The target was 1,4-dihydroxy-2-naphthoyl-CoA hydrolase, a thioesterase from Pseudomonadota, with the sequence: MEYEYRFQVRLHDTDHAGVVFFAHLFTHAHDAYEAFMASVGLGLGALIADGVRLPVAHADADYLLPLHHGEEVAVTLAIAELGRTSFTVAYEFRCDGELRARLRTVHVFLDTQSGRPADLPQDMRAQLGPFGLEDD

The starting design was an 83-residue helical minibinder: SLRDFFDNILESFRAGDFEPLLNKMSREWLASFLRQGGAPVPPGASKEELERLLEEYAENPENKQRLEEILSEGFGEVIAAWQ

Folding the sequences together gives this model.
């Protein structure tokens, strides 16, 4: 399964030439990630209230074509890897079906006492699994 | 971390190694970055031509600093959003 999040590029997202500054795609990726996690019962607000920490251990991006003011962007989100203590989220940014960028974040589940990586809770694994990519 | 991803780009850029940034960007994104930094981007320039433009433009310390400030400010905003 894939999750879709949509946004329109607003003027405050762009530089003086009307192009999104490339790093700000991660801000939109965070919006997509937050909406996704809420949709699968892992809402970030509730996780924070329960003391759950899922910091980003690694990130990467490929910037293929720019995003411009006024464009409607579809962000598709999938779980590229579901590991023992971590999961990888893959984001694809498209306008009218044209791929504009790929982003990736690796999230690690931390034990609240030690602050070290710990096994993903089984219920969290079950909620994320349906969005897995076949080859991950 | 997300900070490590952006720090690798910025610290390499400051040291005169543009490859961490360039390896992430197509021609169109690079052209946009250069324009934001005030570089005179020729219409239809290839990625290779834009890479040379970046190298030449950044030889002037004021131009290089302007590009670095664009990166640093934007990266800081993004890192804060993920906290």
């Amino acid at each position: 399964m894939e999750y879709e999040y949509r946004f329109q590029v607003r003027l405050h997202d762009t530089d003086h030439a009307g192009v999104v500054f490339f790093a700000h795609l991660f801000t939109h990726a965070h919006d997509a990630y937050e909406a996704f996690m809420a949709s699968v019962g892992l809402g970030l607000g509730a996780l924070i209230a329960d003391g759950v920490r899922l910091p980003v251990a690694h990130a990467d991006a490929d910037y293929l074509l720019p995003l411009h003011h006024g464009e409607e962007v579809a962000v598709t989100l999938a779980i590229a890897e579901l590991g023992r203590t971590s999961f990888t989220v893959a984001y694809e940014f498209r306008c009218d079906g044209e791929l504009r960028a790929r982003l990736r974040t690796v999230h690690v589940f931390l034990d609240t006492q030690s602050g070290r990586p710990a096994d993903l809770p089984q219920d969290m694994r079950a909620q994320l699994g349906p969005f897995g990519l076949e080859d991950d | 971390s997300l900070r490590d991803f952006f720090d690798n780009i910025l610290e390499s850029f400051r040291a005169g190694d543009f490859e961490p940034l360039l390896n992430k960007m197509s021609r169109e994104w690079l052209a946009s970055f250069l324009r934001q930094g005030g570089a005179p981007v020729p219409p239809g320039a290839s990625k290779e031509e834009l890479e040379r433009l970046l190298e030449e433009y950044a030889e002037n310390p004021e131009n290089k600093q302007r590009l670095e400030e664009i990166l640093s400010e934007g990266f800081g905003e993004v890192i804060a959003a993920w906290q």

The site on the target comprised a helix running from Phe22 to Tyr33, the loop preceding it, and a strand from Ala57 to Tyr63 with its following loop, together with residues of other strands. All structures and binding outcomes described here were computed rather than measured. Each mutant was compared with its parent, the best design at that point.

Phe5Asn, in the binder's first helix, scored far below the parent. The phenylalanine had rested against target Phe26, Ala59 and Asp60, whereas asparagine offered only a hydrogen bond to the Ala59 backbone. Binder Leu2 and Phe6 also lost contacts, suggesting that the ring supported a wider hydrophobic cluster.

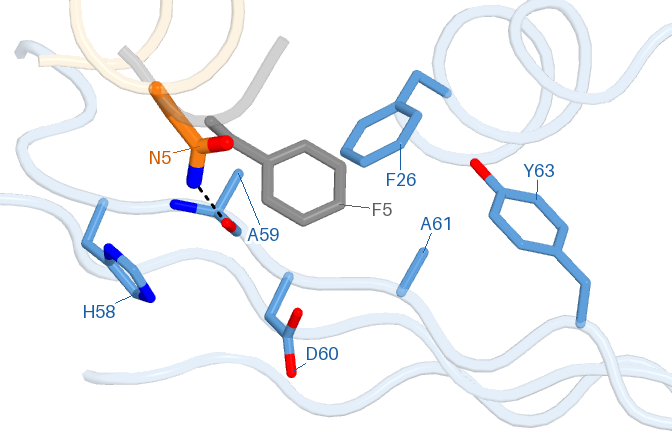
Phe5Asn near target Phe26, Ala59 and Asp60, with the old side chain in gray, the new in orange and target residues in blue. Here and below, any dashes link polar atoms that lie close in one sampled model; the text goes by what most predictions agree on, which may be fewer bonds.

Arg35Ser, in the third helix, was predicted to be tolerated, with no real change, and the parent was retained. Both side chains only grazed target His16, so the positive charge apparently contributed little.

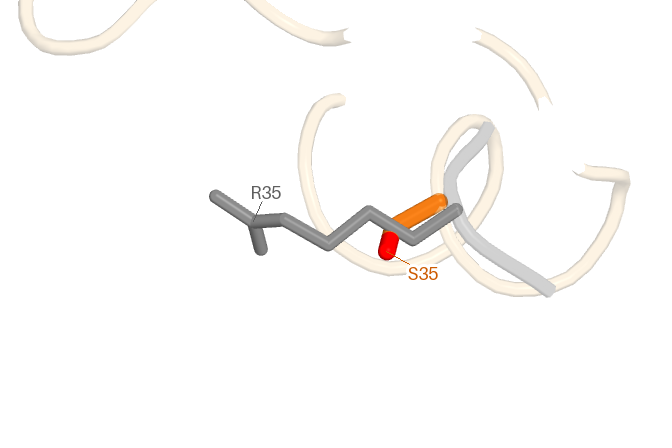
Arg35Ser, with no target residue close enough to be drawn.

Ala81Ile, in the fifth helix, was predicted to boost binding and was carried forward. Alanine had scarcely reached target Thr27 and His30, while isoleucine packed against both. The larger branched side chain probably filled unused space beside the target helix.

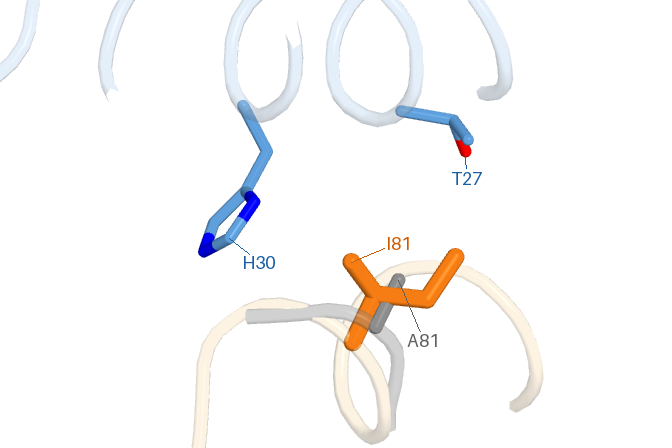
Ala81Ile beside target Thr27 and His30.

Trp29Glu, in the third helix, ranked worse than the new parent. Tryptophan had contacted target Val20, Phe22, Leu25 and Tyr63 through Pro66, and hydrogen-bonded to the Leu65 backbone. Glutamate instead lay against Val19, Phe21 and Phe22, bonding to the Phe22 backbone. Binder Lys24 and Ser26 lost their backbone hydrogen bonds with target Tyr63, implying that the indole helped hold this segment against the strand.

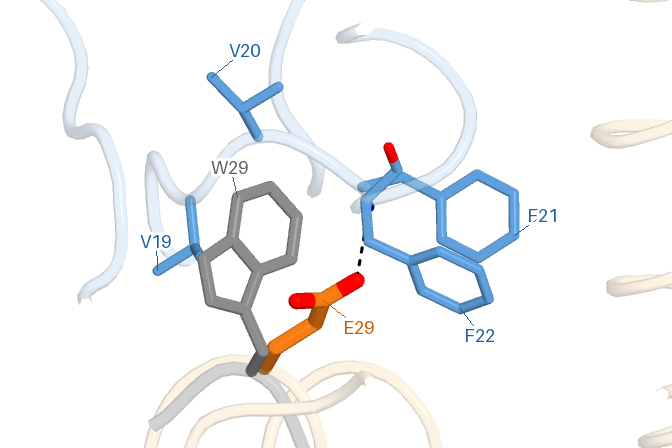
Trp29Glu near target Val19 through Phe22, with the parent overlaid on the mutant pose.

Trp29Asp was predicted to be severely damaging. The shorter carboxylate only brushed target Phe21 and Phe22, the binder shifted, and the backbone pairing with Tyr63 again disappeared. Aspartate presumably lacked the reach to recover even the limited packing available to glutamate.

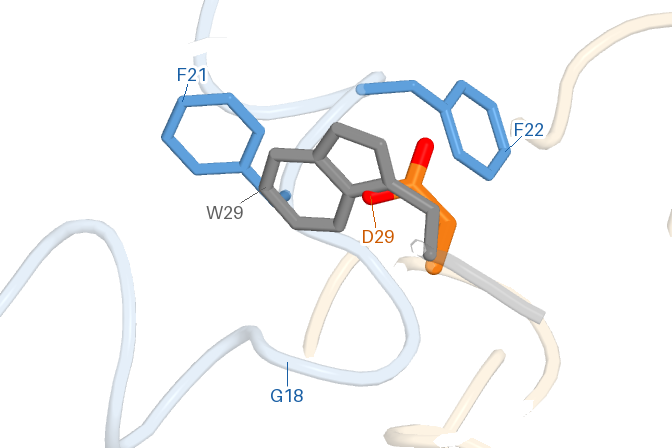
Trp29Asp near target Gly18, Phe21 and Phe22, with the parent overlaid on the mutant pose.

For Lys24Gln, in the second helix, the predicted effect was negative. Glutamine preserved the packing and backbone hydrogen bond with target Tyr63 but, being neutral, could not form the salt bridge to Asp60. That uncompensated loss was the likely cost.

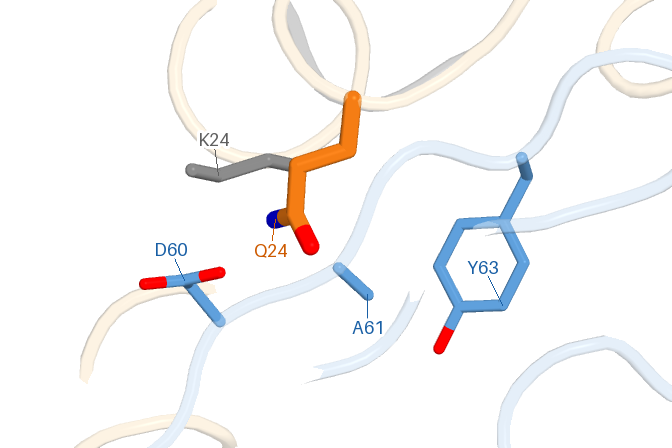
Lys24Gln beside target Asp60, Ala61 and Tyr63.

Ile70Ser, in the fifth helix, scored above the parent and replaced it. Serine largely gave up the packing of isoleucine against target Phe21. Elsewhere, however, binder Phe33 met target Phe22, and binder Gln36 formed hydrogen bonds to target Asp15 and the Val19 backbone. Removing bulk may have let the third helix settle against the target loop.

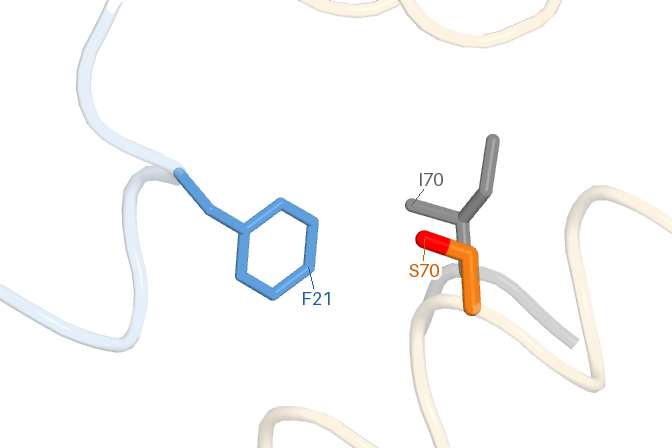
Ile70Ser beside target Phe21.

Trp82Met, near the binder's C-terminus, was predicted to diminish binding. The indole had sat among target Phe26, Ala29, His30, Tyr33, Val56, Thr105 and His107, with a hydrogen bond to the Phe26 backbone. Methionine retained only His30, suggesting that a flexible hydrophobic chain could not stand in for a broad ring in this pocket.

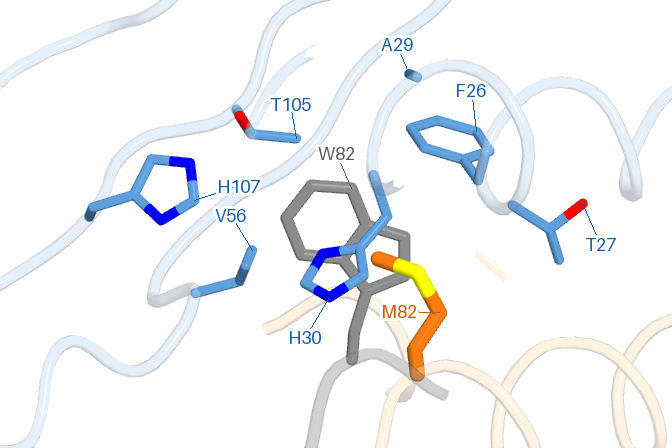
Trp82Met with target residues including Phe26, His30, Val56 and His107.

Trp82Asn ranked far worse than the parent. Asparagine touched target His30 and hydrogen-bonded to Thr27 but abandoned the rest of the pocket. Its smaller size and greater polarity may explain why the penalty exceeded that for methionine.

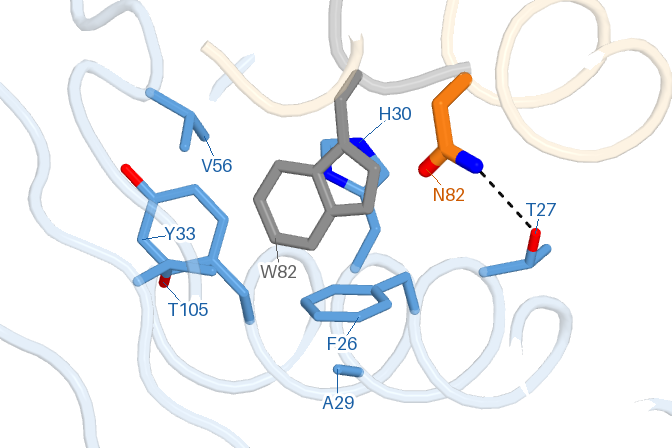
Trp82Asn with target residues including Phe26, Thr27, His30 and Tyr33.

Glu77Asn, also in the fifth helix, scored below the parent. Glutamate had hydrogen-bonded to target His24, whereas asparagine made no persistent contact, probably because it was too short. The bond from binder Gln36 to the target Val19 backbone was lost as well.

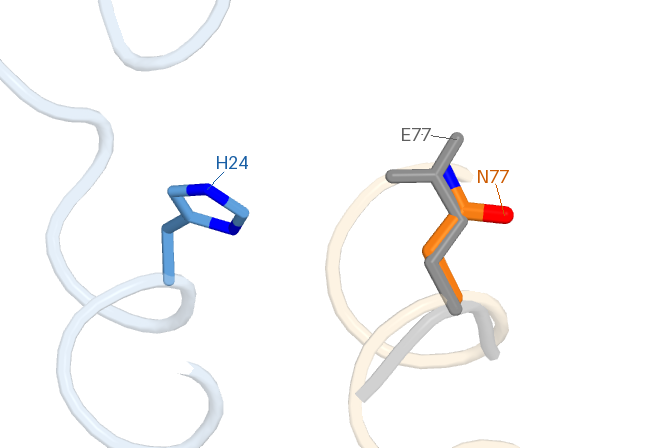
Glu77Asn beside target His24.

Lys24Met ranked about level with the parent and was not adopted. Like glutamine, methionine lost the salt bridge to target Asp60 and kept the Tyr63 contacts, but it also packed against Phe22. This added nonpolar contact may have offset the missing charge, although the two substitutions were made in different parents.

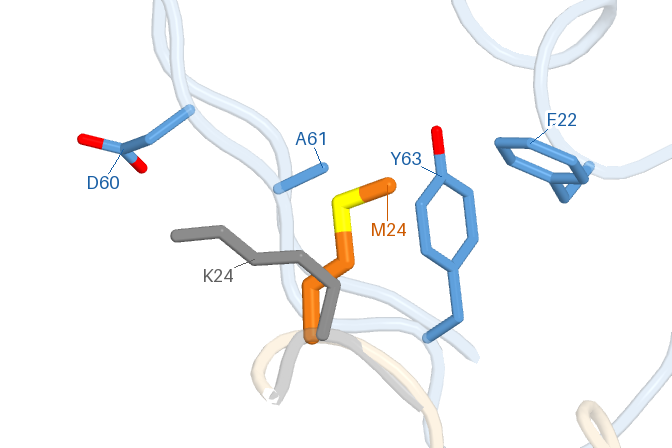
Lys24Met with target Phe22, Asp60, Ala61 and Tyr63.

The predicted effect of Phe5Leu was strongly negative. Leucine touched the same target residues as phenylalanine, namely Phe26, Ala59 and Asp60, so the contacts did not explain the result. Taken with Phe5Asn, it suggested a need for the size or flat shape of the ring beyond hydrophobicity alone.

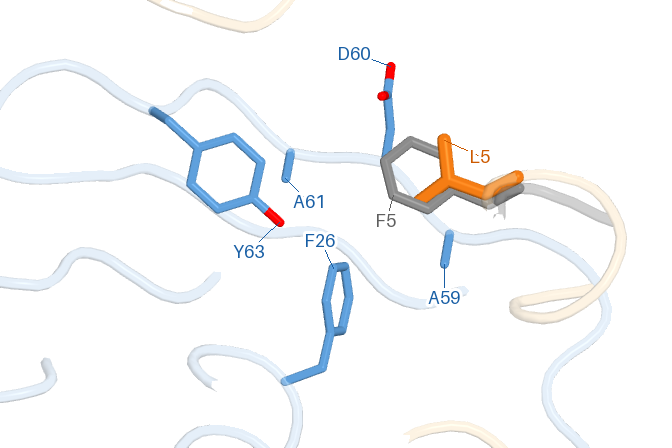
Phe5Leu near target Phe26, Ala59 and Asp60.

Trp29Glu, now made in the parent containing Ser70, was again predicted to be damaging. Glutamate packed against target Phe22 and bonded to its backbone, but the contacts with Leu25 and Tyr63 through Pro66 were gone. As before, the binder lost its backbone pairing with Tyr63 and its salt bridge to Asp60.

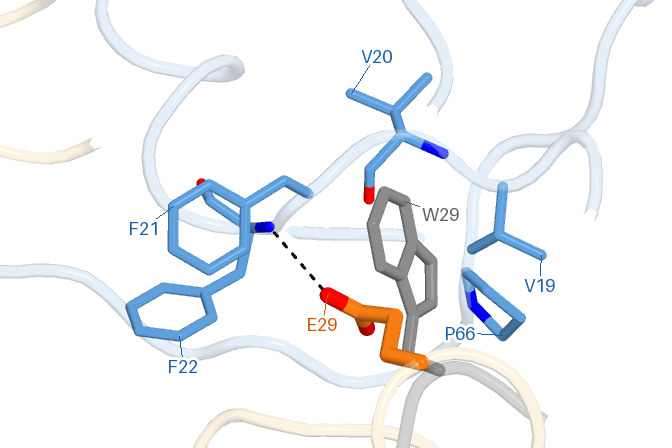
Trp29Glu near target Phe21, Phe22 and Pro66, with the parent overlaid on the mutant pose.

Leu71Lys, in the fifth helix, was predicted to diminish binding greatly. Leucine had lain against target Phe21 and Phe22, while lysine found no stable partner, and binder Leu21 also lost contact with Phe22. A charged amine was probably ill suited to this aromatic patch.

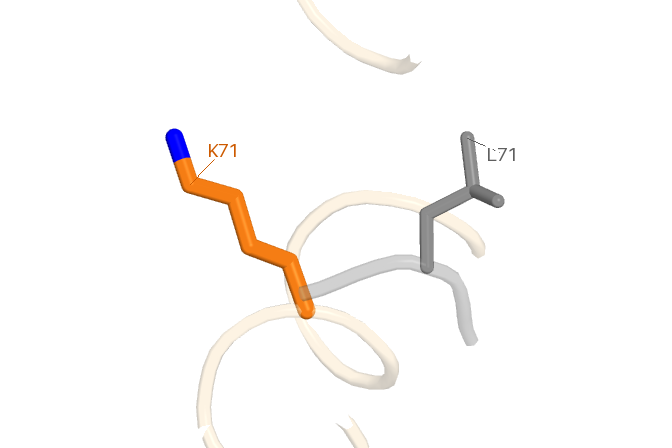
Leu71Lys, with the parent overlaid on the mutant pose and no target residue close enough to be drawn.

Gly74Ser, one turn along the same helix, was predicted to be advantageous and became part of the parent. Glycine had made only glancing contact with target Phe21 and His24, and serine merely added a similar approach to Ala23. Binder Met25 and Glu77, however, gained packing against target Tyr63 and His24, respectively. The benefit may therefore have been indirect, arising from a steadier or better seated helix.

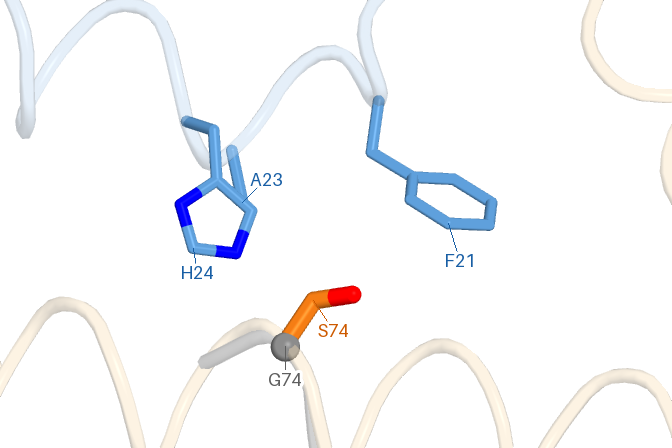
Gly74Ser near target Phe21, Ala23 and His24.

Trp29Val scored far below this parent. Valine touched only target Phe21, where tryptophan had spanned from Phe22 and Leu25 to Tyr63 through Pro66, and the backbone pairing with Tyr63 was lost once more. Because valine is nonpolar, the result suggested that the acidic mutants had suffered from the missing indole and not simply from their charge.

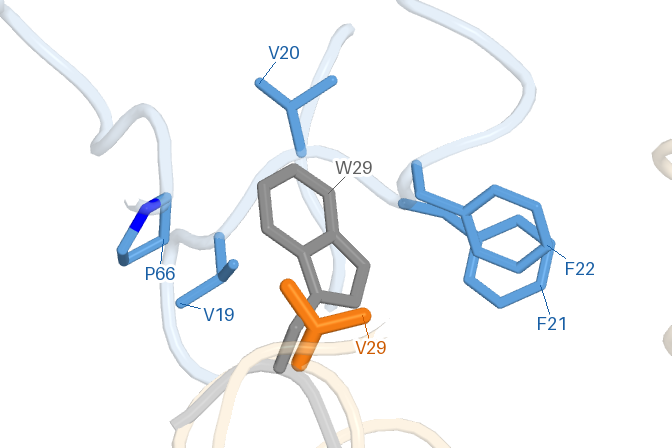
Trp29Val near target Phe21, Phe22 and Pro66, with the parent overlaid on the mutant pose.

Phe6Leu, in the first helix, ranked much worse than the parent. Phenylalanine had packed against target Ala23 and Phe26, and leucine maintained neither contact. The smaller side chain seemed unable to bridge the distance to the target helix.

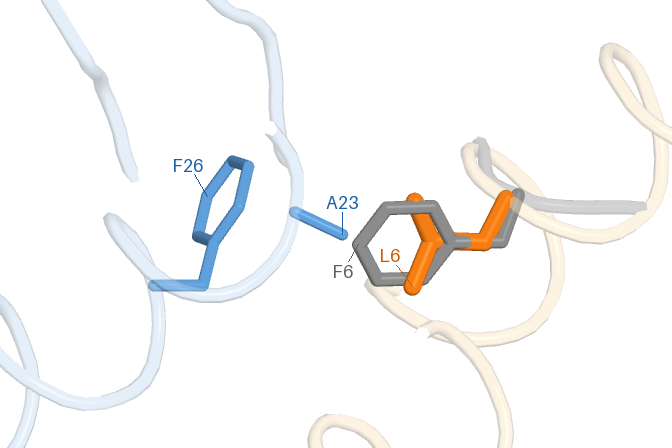
Phe6Leu beside target Ala23 and Phe26.

For Tyr57Phe, in the binder's fourth helix, the predicted effect was neutral, and the parent was kept. Neither ring made lasting contact with the target, consistent with the hydroxyl having no role at the interface.

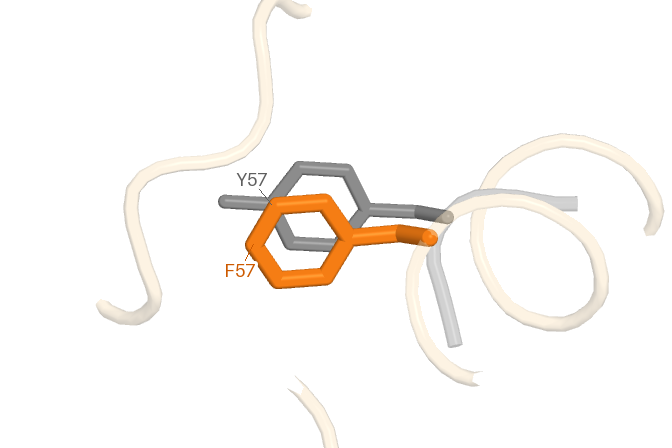
Tyr57Phe, with no target residue close enough to be drawn.

The best design thus combined Ala81Ile, Ile70Ser and Gly74Ser. It ranked far better than the starting design, and its interface was predicted with confidence. Its sequence was: SLRDFFDNILESFRAGDFEPLLNKMSREWLASFLRQGGAPVPPGASKEELERLLEEYAENPENKQRLEESLSESFGEVIAIWQ

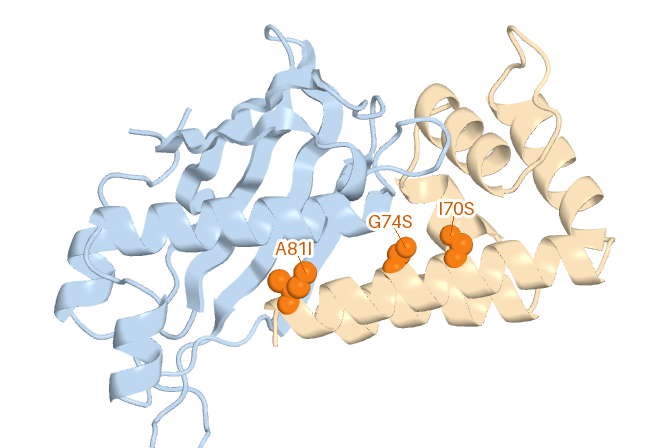
The final complex, with the target in pale blue, the binder in pale orange and the side chains that differ from the start as orange spheres.

Overall, the predictions favored a binder anchored by large aromatic side chains. Binder Trp29 bridged target Phe22 and the Tyr63 to Pro66 segment, apparently supporting the backbone pairing made by binder Lys24 and Ser26. Binder Trp82 filled the pocket beside target His30 and Tyr33, while binder Phe5 and Phe6 covered target Phe26. Every smaller replacement tried at these four positions, polar or hydrophobic, was predicted to diminish binding.

Around these anchors, the predictions favored nonpolar Leu71 against target Phe22, a branched hydrophobic residue at binder position 81 against target Thr27 and His30, and glutamate at position 77 to reach target His24. Binder position 24 accepted either lysine paired with target Asp60 or methionine packed against target Phe22, whereas glutamine did neither. Serine was preferred to the original residues at binder positions 70 and 74, near target Phe21. The changes to avoid were shrinking the aromatic anchors, placing charge against the Phe21 and Phe22 patch of the target, and removing a polar contact without supplying another interaction in its place.